# Designing a minibinder for a Carnobacterium DUF4332 protein

The target is a DUF4332 domain-containing protein from Carnobacterium, possibly just one of its domains.

Target sequence: MIGYNELNKKDVERLESLGYKNSVILFETLSSSDKKTEIINDYGFEPEFIESIHTLIDLTRIQWGSPNFARMLVSAGYTNAKMVSMAGADELCGKLDKVNKENNYFKMKIGLRDIKRLVIATSYVS

Starting binder, 85 residues: GYYYEYDDDDDYETVGEPFELKNGEKVLLFIDKPKDKSKKPVAALASLSPNRNKMLSKDKYVSFDEAIKLLKSKEVVEKFYKYLQ

This is the structural model for those sequences.
């Protein structure tokens, strides 16, 4: 499970000090394999940390935008926006409902209508 | 008050189409068509802006009538009429 609270605080601060405070810029950078490799190797980040933050910033591009929602998506088995856009809305809704009941990400039930709209909206995130 | 025109368990098909408003804001127009033809379709509008974080709240959506007024788009009106046939 990936969440903002579980990320290494010092590594996040180091990444920000390198100029990566904007998640849009960071996402674009980490989507280039050359630049991702440069960040890992030249600045000494653990690959697992870089993959975790890449997953988080990918999922927060979805219009819900919260790290907590991204953590719920990861818990349900969805680790990038493309997977969400390709999901069956009924199945996604059921998986999210299950993990939300188990882990209390949100107090409100997320309805099927909202998830159908989420899947559609995510297909327009590029 | 009810914020939905039908129950969560109703069978319906959802489609969505992107538009750009006159002010440059990118939006999605959603159409929910119930499989039960005695029930009315529902429409909603949501922002596509990557800086907007409101998809899960009712404040992110506008009603069908509001969407039509905002867009003033012949294409949207024609699409809704074809969908409602």
């Amino acid at each position: 499970m990936i969440g903002y609270n579980e990320l290494n605080k010092k590594d996040v601060e180091r990444l920000e000090s390198l100029g990566y405070k904007n998640s849009v810029i960071l996402f674009e950078t980490l989507s280039s394999s050359d630049k991702k490799t440069e960040i890992i190797n030249d600045y000494g980040f653990e690959p697992e940390f870089i993959e975790s933050i890449h997953t988080l910033i990918d999922l927060t591009r979805i219009q819900w935008g919260s790290p907590n929602f991204a953590r719920m998506l990861v818990s349900a088995g969805y680790t990038n926006a493309k997977m969400v856009s390709m999901a069956g809305a009924d199945e996604l809704c059921g998986k999210l409902d299950k993990v939300n009941k188990e882990n209390n990400y949100f107090k409100m039930k997320i309805g099927l209508r909202d998830i159908k709209r989420l899947v559609i909206a995510t297909s327009y995130v590029s | 008050g009810y914020y939905y025109e039908y129950d969560d368990d109703d069978d319906y098909e959802t489609v969505g189409e992107p538009f750009e408003l006159k002010n440059g804001e990118k939006v999605l127009l959603f159409i929910d068509k119930p499989k039960d033809k005695s029930k009315k379709p529902v429409a909603a509008l949501a922002s596509l802006s990557p800086n907007r974080n409101k998809m899960l709240s009712k404040d992110k959506y506008v009603s069908f009538d509001e969407a039509i007024k905002l867009l003033k788009s012949k294409e949207v009106v024609e699409k809704f009429y074809k969908y409602l046939q």

The site includes a target helix bearing R113, K116, R117, I120, A121 and Y124, plus a loop bearing Q63 and W64. All structures and effects here are computed, and none rests on measured binding.

Mutations always belong to the binder. Each candidate is built from the running best and compared with it.

## Y12F/A44S/N53D

Problem: What does Y12F/A44S/N53D do to the starting design?

Solution: Predicted binding is essentially unchanged, so the start remains the running best. F12 packs against target K116, R117 and I120 but lacks the tyrosine's hydrogen bonds. S44 hydrogen-bonds to target R117, while D53 finds no steady partner. The binder shifts, losing contacts with target Q63 and W64, so gains and losses may cancel.

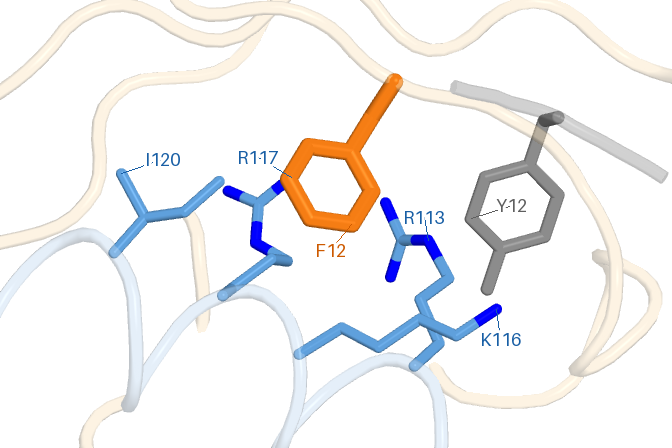
Y12F (old side chain gray, new orange) with target R113, K116, R117 and I120 (blue). Here and below, any dashes link polar atoms that lie close in one sampled model; only those that persist from model to model count as bonds in the text.

## G16I/L48N/N53I

Problem: How does G16I/L48N/N53I fare across three strands?

Solution: Predicted binding is reduced. The original residues only graze the target, and the candidate cannot be placed reliably, leaving the cause open.

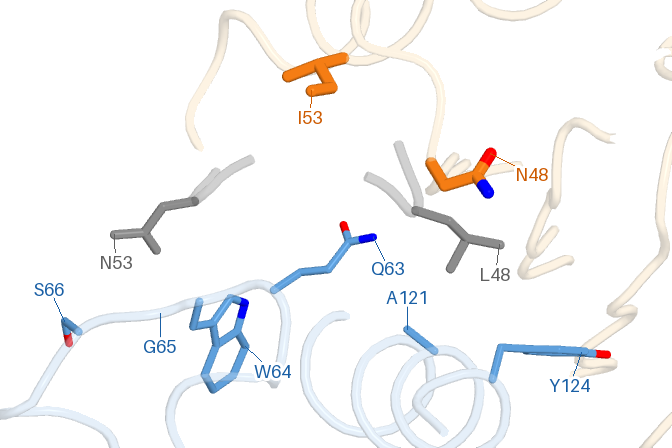
N53I and L48N with target Q63, W64 and Y124.

## Y3K/G16N/L56M

Problem: What follows from Y3K/G16N/L56M?

Solution: Predicted binding is reduced, with an uncertain pose. Binder Y3 only brushes target R113, where a lysine might be repelled. Binder L56 has no steady contact to lose.

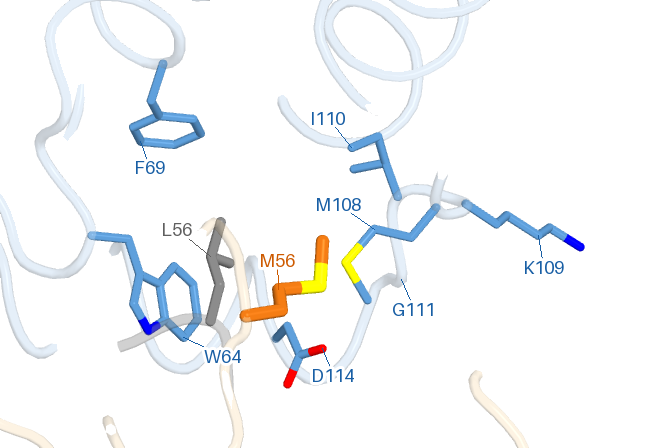
L56M with target W64, F69 and M108.

## A44S/N53L/Y61E

Problem: What is the effect of A44S/N53L/Y61E?

Solution: This candidate has reduced predicted binding and no dependable pose. It removes the binder ring that lies against target R117, but the three mutations cannot be judged separately.

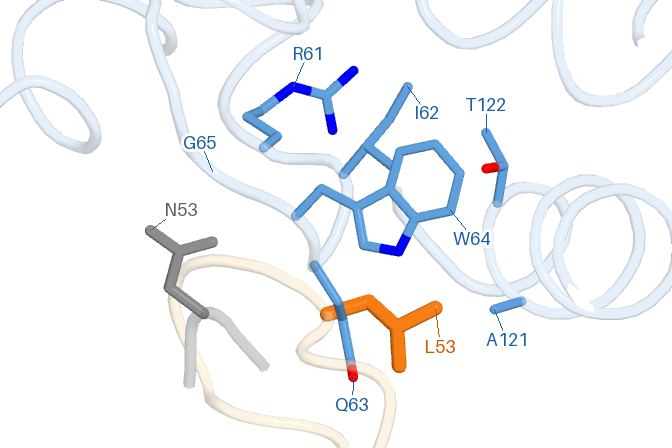
N53L with target I62, Q63, W64 and A121.

## Y6I/S47D/K60R

Problem: How does Y6I/S47D/K60R compare?

Solution: Predicted binding stays about level, and the candidate is not kept. In a shifted pose, I6 loosens the tyrosine's packing on target R113, D47 loses a backbone hydrogen bond to target Q63, and position 60 still has no steady partner. Those lost contacts appear dispensable.

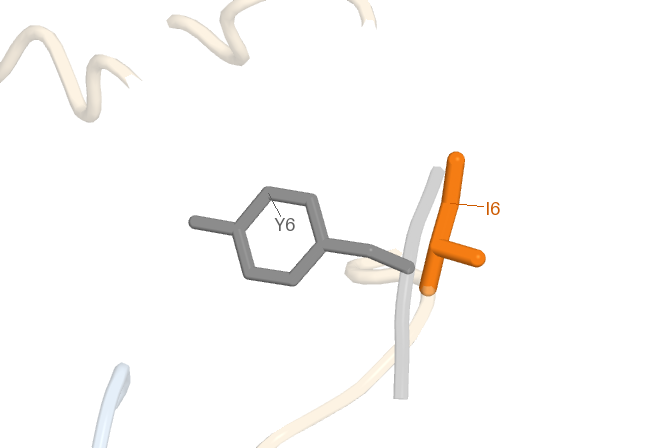
Y6I, with no target residue close enough to draw.

## Y4E/L28P/Y61H

Problem: What happens with Y4E/L28P/Y61H?

Solution: Predicted binding is reduced, and placement is unreliable. Binder L28 normally packs against target A121 and Y124. Proline lacks a backbone NH and may disrupt this strand, though the other mutations could contribute.

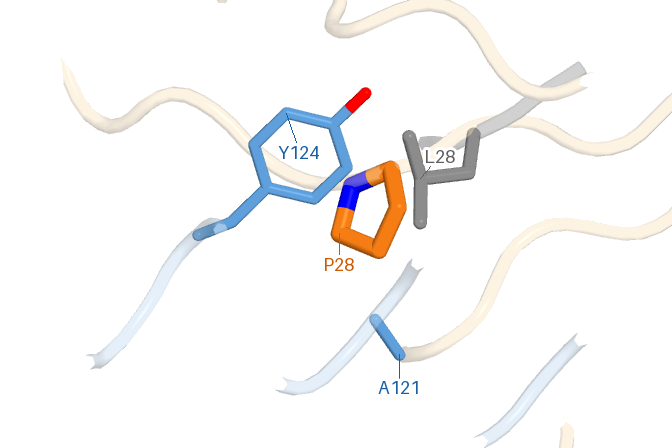
L28P with target A121 and Y124.

## Y4E/G16F/K54T

Problem: What does Y4E/G16F/K54T do?

Solution: Predicted binding is reduced, without a trustworthy pose. All three original residues make only glancing contact. Every candidate replacing binder G16 has lost ground, so glycine's small size or flexibility may matter.

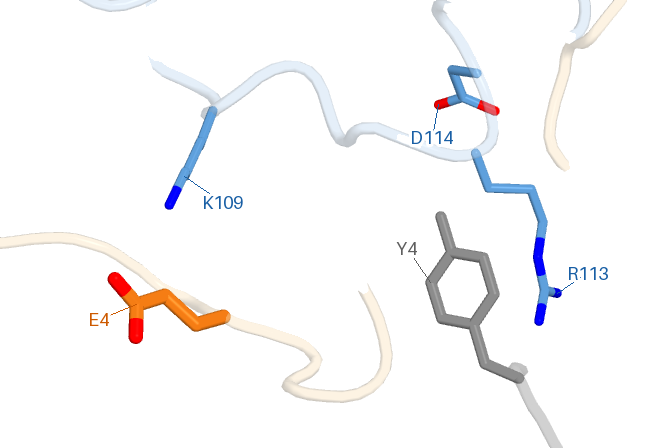
Y4E with target K109, R113 and D114.

## P18L/N53V/Y61V

Problem: How does P18L/N53V/Y61V fare across three strands?

Solution: Predicted binding is improved, making this the running best. The pose shifts. Where asparagine only grazed the target, V53 pairs its backbone with target R61 and Q63 and packs against I62, W64 and A121. Compact, strand-favoring valine plausibly suits this nonpolar patch, though its effect is not isolated. L18 keeps proline's contact with target Y124, while V61 gives up target R117.

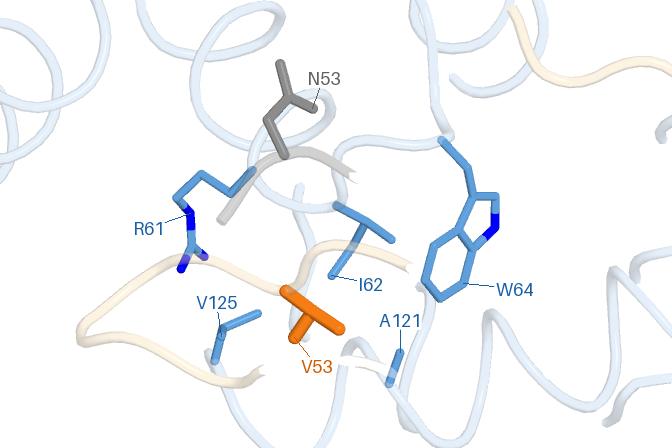
N53V with target R61, I62, W64, A121 and V125.

## Y4F/V15A/M55I

Problem: What follows from Y4F/V15A/M55I?

Solution: Predicted binding is reduced. F4 gains packing on target W64, A15 still skims target I120, and I55 touches W64 as methionine did. These contacts do not explain the decline.

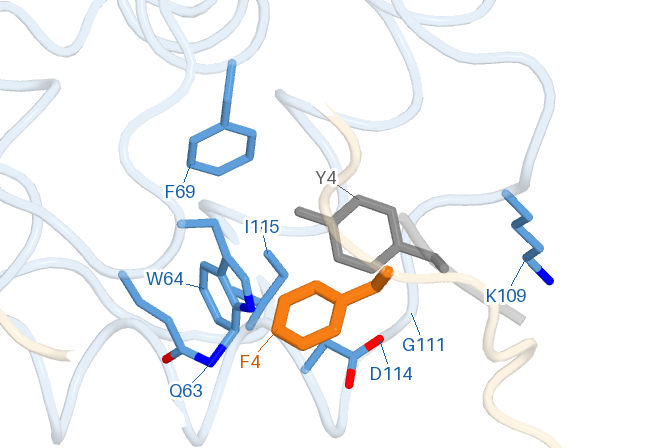
Y4F with target Q63, W64 and F69.

## E5R/T14R/F30R

Problem: What is the effect of E5R/T14R/F30R?

Solution: Predicted binding is greatly reduced, and no reliable pose emerges. Binder T14 normally touches target K116, and F30 rests against target W64, R117 and I120. Arginines probably sacrifice that packing and repel this positively charged surface.

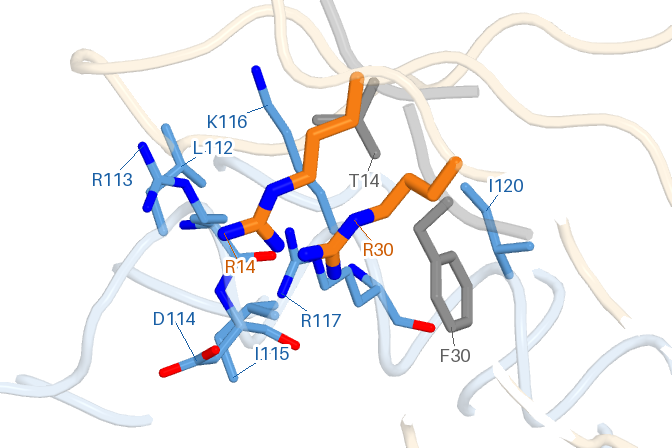
F30R and T14R with target R113, K116, R117 and I120.

## T14Y/E17K/D32E

Problem: How does T14Y/E17K/D32E compare?

Solution: Predicted binding is sharply reduced, with the pose in doubt. Binder D32 forms salt bridges with target R113 and R117. Glutamate keeps the charge but may reach too far; alternatively, Y14 may crowd the target helix.

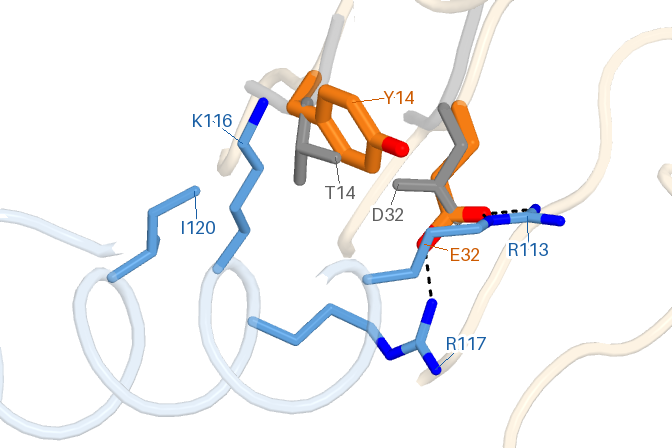
D32E and T14Y with target R113, K116, R117 and I120.

## V15A/L18Y/K54M

Problem: What happens with V15A/L18Y/K54M?

Solution: The candidate shows greatly reduced predicted binding and cannot be positioned with confidence. It replaces binder L18, which meets target Y124, and binder K54, which meets target Q63. No single mutation can be blamed.

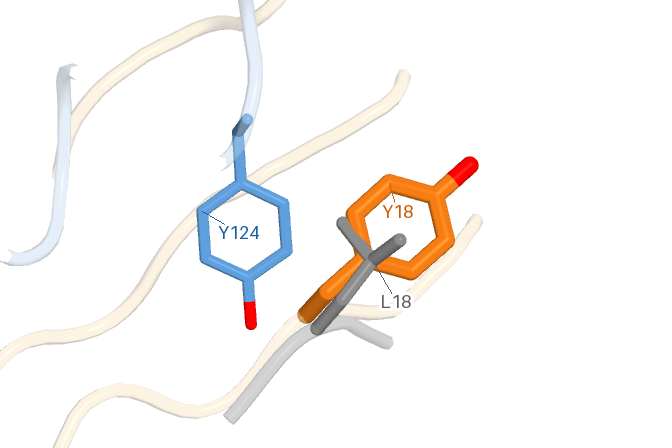
L18Y with target Y124.

## P41A/A44S/V61E

Problem: What does P41A/A44S/V61E do?

Solution: Predicted binding is greatly improved, and this becomes the running best. Positions 41 and 61 lack steady target contacts before and after, and S44 skims target R117 as alanine did. Binder D9 gains packing on target L112, but contacts explain little. Removing a strand proline or adding negative charge may help, although S44 and E61 also appeared together in a weaker candidate.

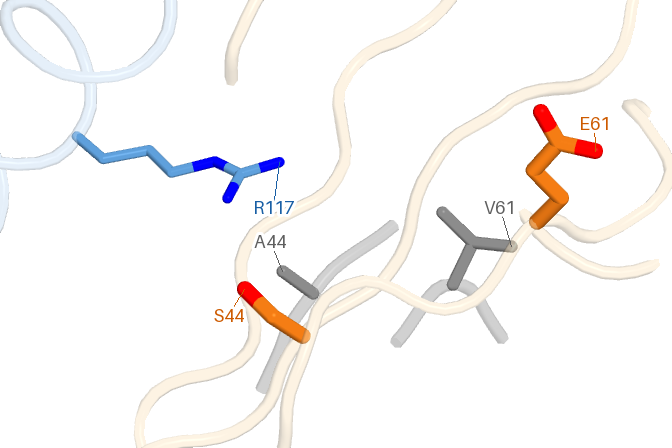
A44S and V61E with target R117.

## D9Y/L48I/P50G

Problem: What follows from D9Y/L48I/P50G?

Solution: Predicted binding is improved, so all three mutations carry forward. Y9 loses aspartate's contacts with target L112 and R113, including a salt bridge. I48 stays against target Y124, and G50 loses a light touch on V125. The pose shifts: binder T14, N51 and V53 gain packing on target I120, R61 and V125 respectively, while some K116 and W64 contacts go. A more flexible binder loop may permit this reseating.

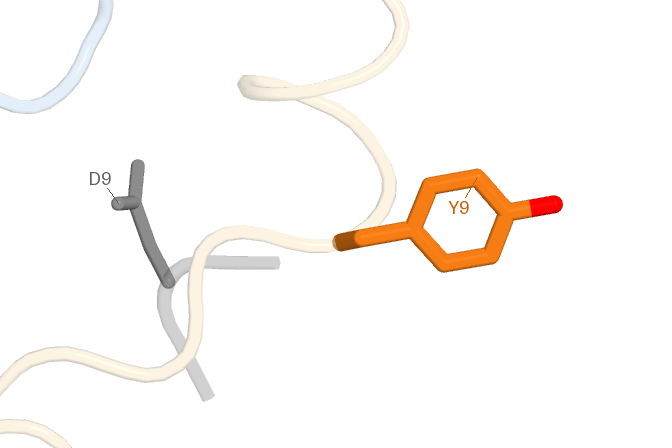
D9Y, with no target residue close enough to draw.

## Y4W/D7W/I48Y

Problem: How does Y4W/D7W/I48Y fare with its larger side chains?

Solution: Predicted binding is greatly reduced. W4 has no steady partner, W7 newly meets target K116 and I120, and Y48 adds target V125 and a hydrogen bond to A121's backbone. However, the binder moves, and its Y12, T14 and F30 lose contacts along the target helix. The added bulk may displace a better fit.

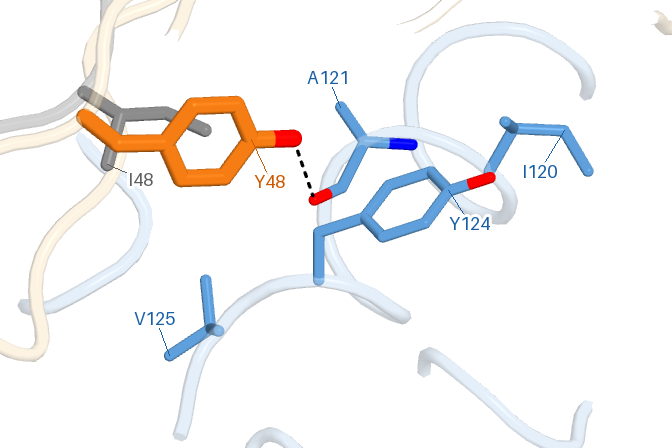
I48Y with target I120, A121, Y124 and V125.

## T14L/L18T/D32Y

Problem: What is the effect of T14L/L18T/D32Y?

Solution: Predicted binding is sharply reduced. L14 packs more widely and T18 retains target Y124, but Y32 trades the salt bridges to target R113 and R117 for a hydrogen bond to R113's backbone. Binder Y12 and M55 also lose backbone hydrogen bonds. The missing charge is a plausible cause.

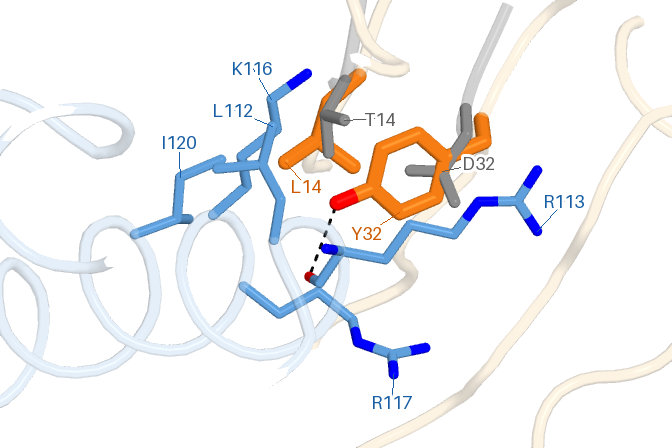
D32Y and T14L with target R113, K116, R117 and I120.

## D10G/V53I/D65E

Problem: How does D10G/V53I/D65E compare?

Solution: Predicted binding is greatly reduced. Positions 10 and 65 have no steady target contact in either form. I53 keeps valine's backbone pairing and adds target W64 and A121, but binder F30 loses A121 and M55 loses target L118. The extra methyl group may crowd these neighbors, though effects on the fold remain possible.

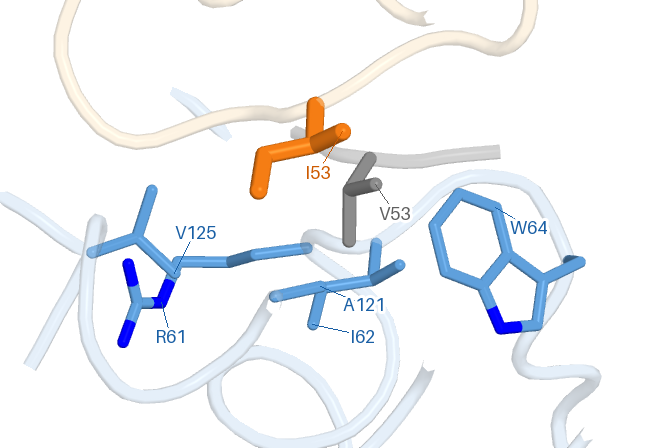
V53I with target I62, W64, A121 and V125.

## The overall best design

The best design carries D9Y/P18L/P41A/A44S/L48I/P50G/N53V/Y61E. Its predicted binding is greatly improved over the start, and its interface is modelled with confidence.

Final sequence: GYYYEYDDYDDYETVGELFELKNGEKVLLFIDKPKDKSKKAVASLASISGNRVKMLSKDKEVSFDEAIKLLKSKEVVEKFYKYLQ

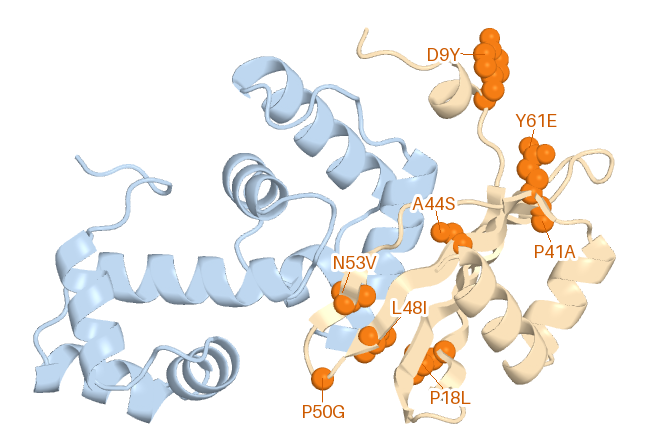
The final complex, with the target pale blue, the binder pale orange and changed side chains as orange spheres.

## What this target wants

Since mutations came in groups, these preferences are inferences. The predictions favor negative charge facing target R113 and R117, supplied by binder D32 and D59, with Y12 hydrogen-bonding to target R113 and K116.

They also favor close nonpolar packing on the target helix: binder F30 against R117, I120 and A121, small T14 against I120, and aliphatic L18, L28 and I48 against Y124.

Binder V53 and M55 pair their backbones with the target's R61–Q63 segment. Position 53 appears to need a compact nonpolar side chain, while flexible M55 reaches target W64, R117, L118 and A121.

The predictions argue against arginines facing the basic helix, proline at binder position 28, replacing G16 or D32, and enlarging positions 14, 48 or 53, even when that adds contacts.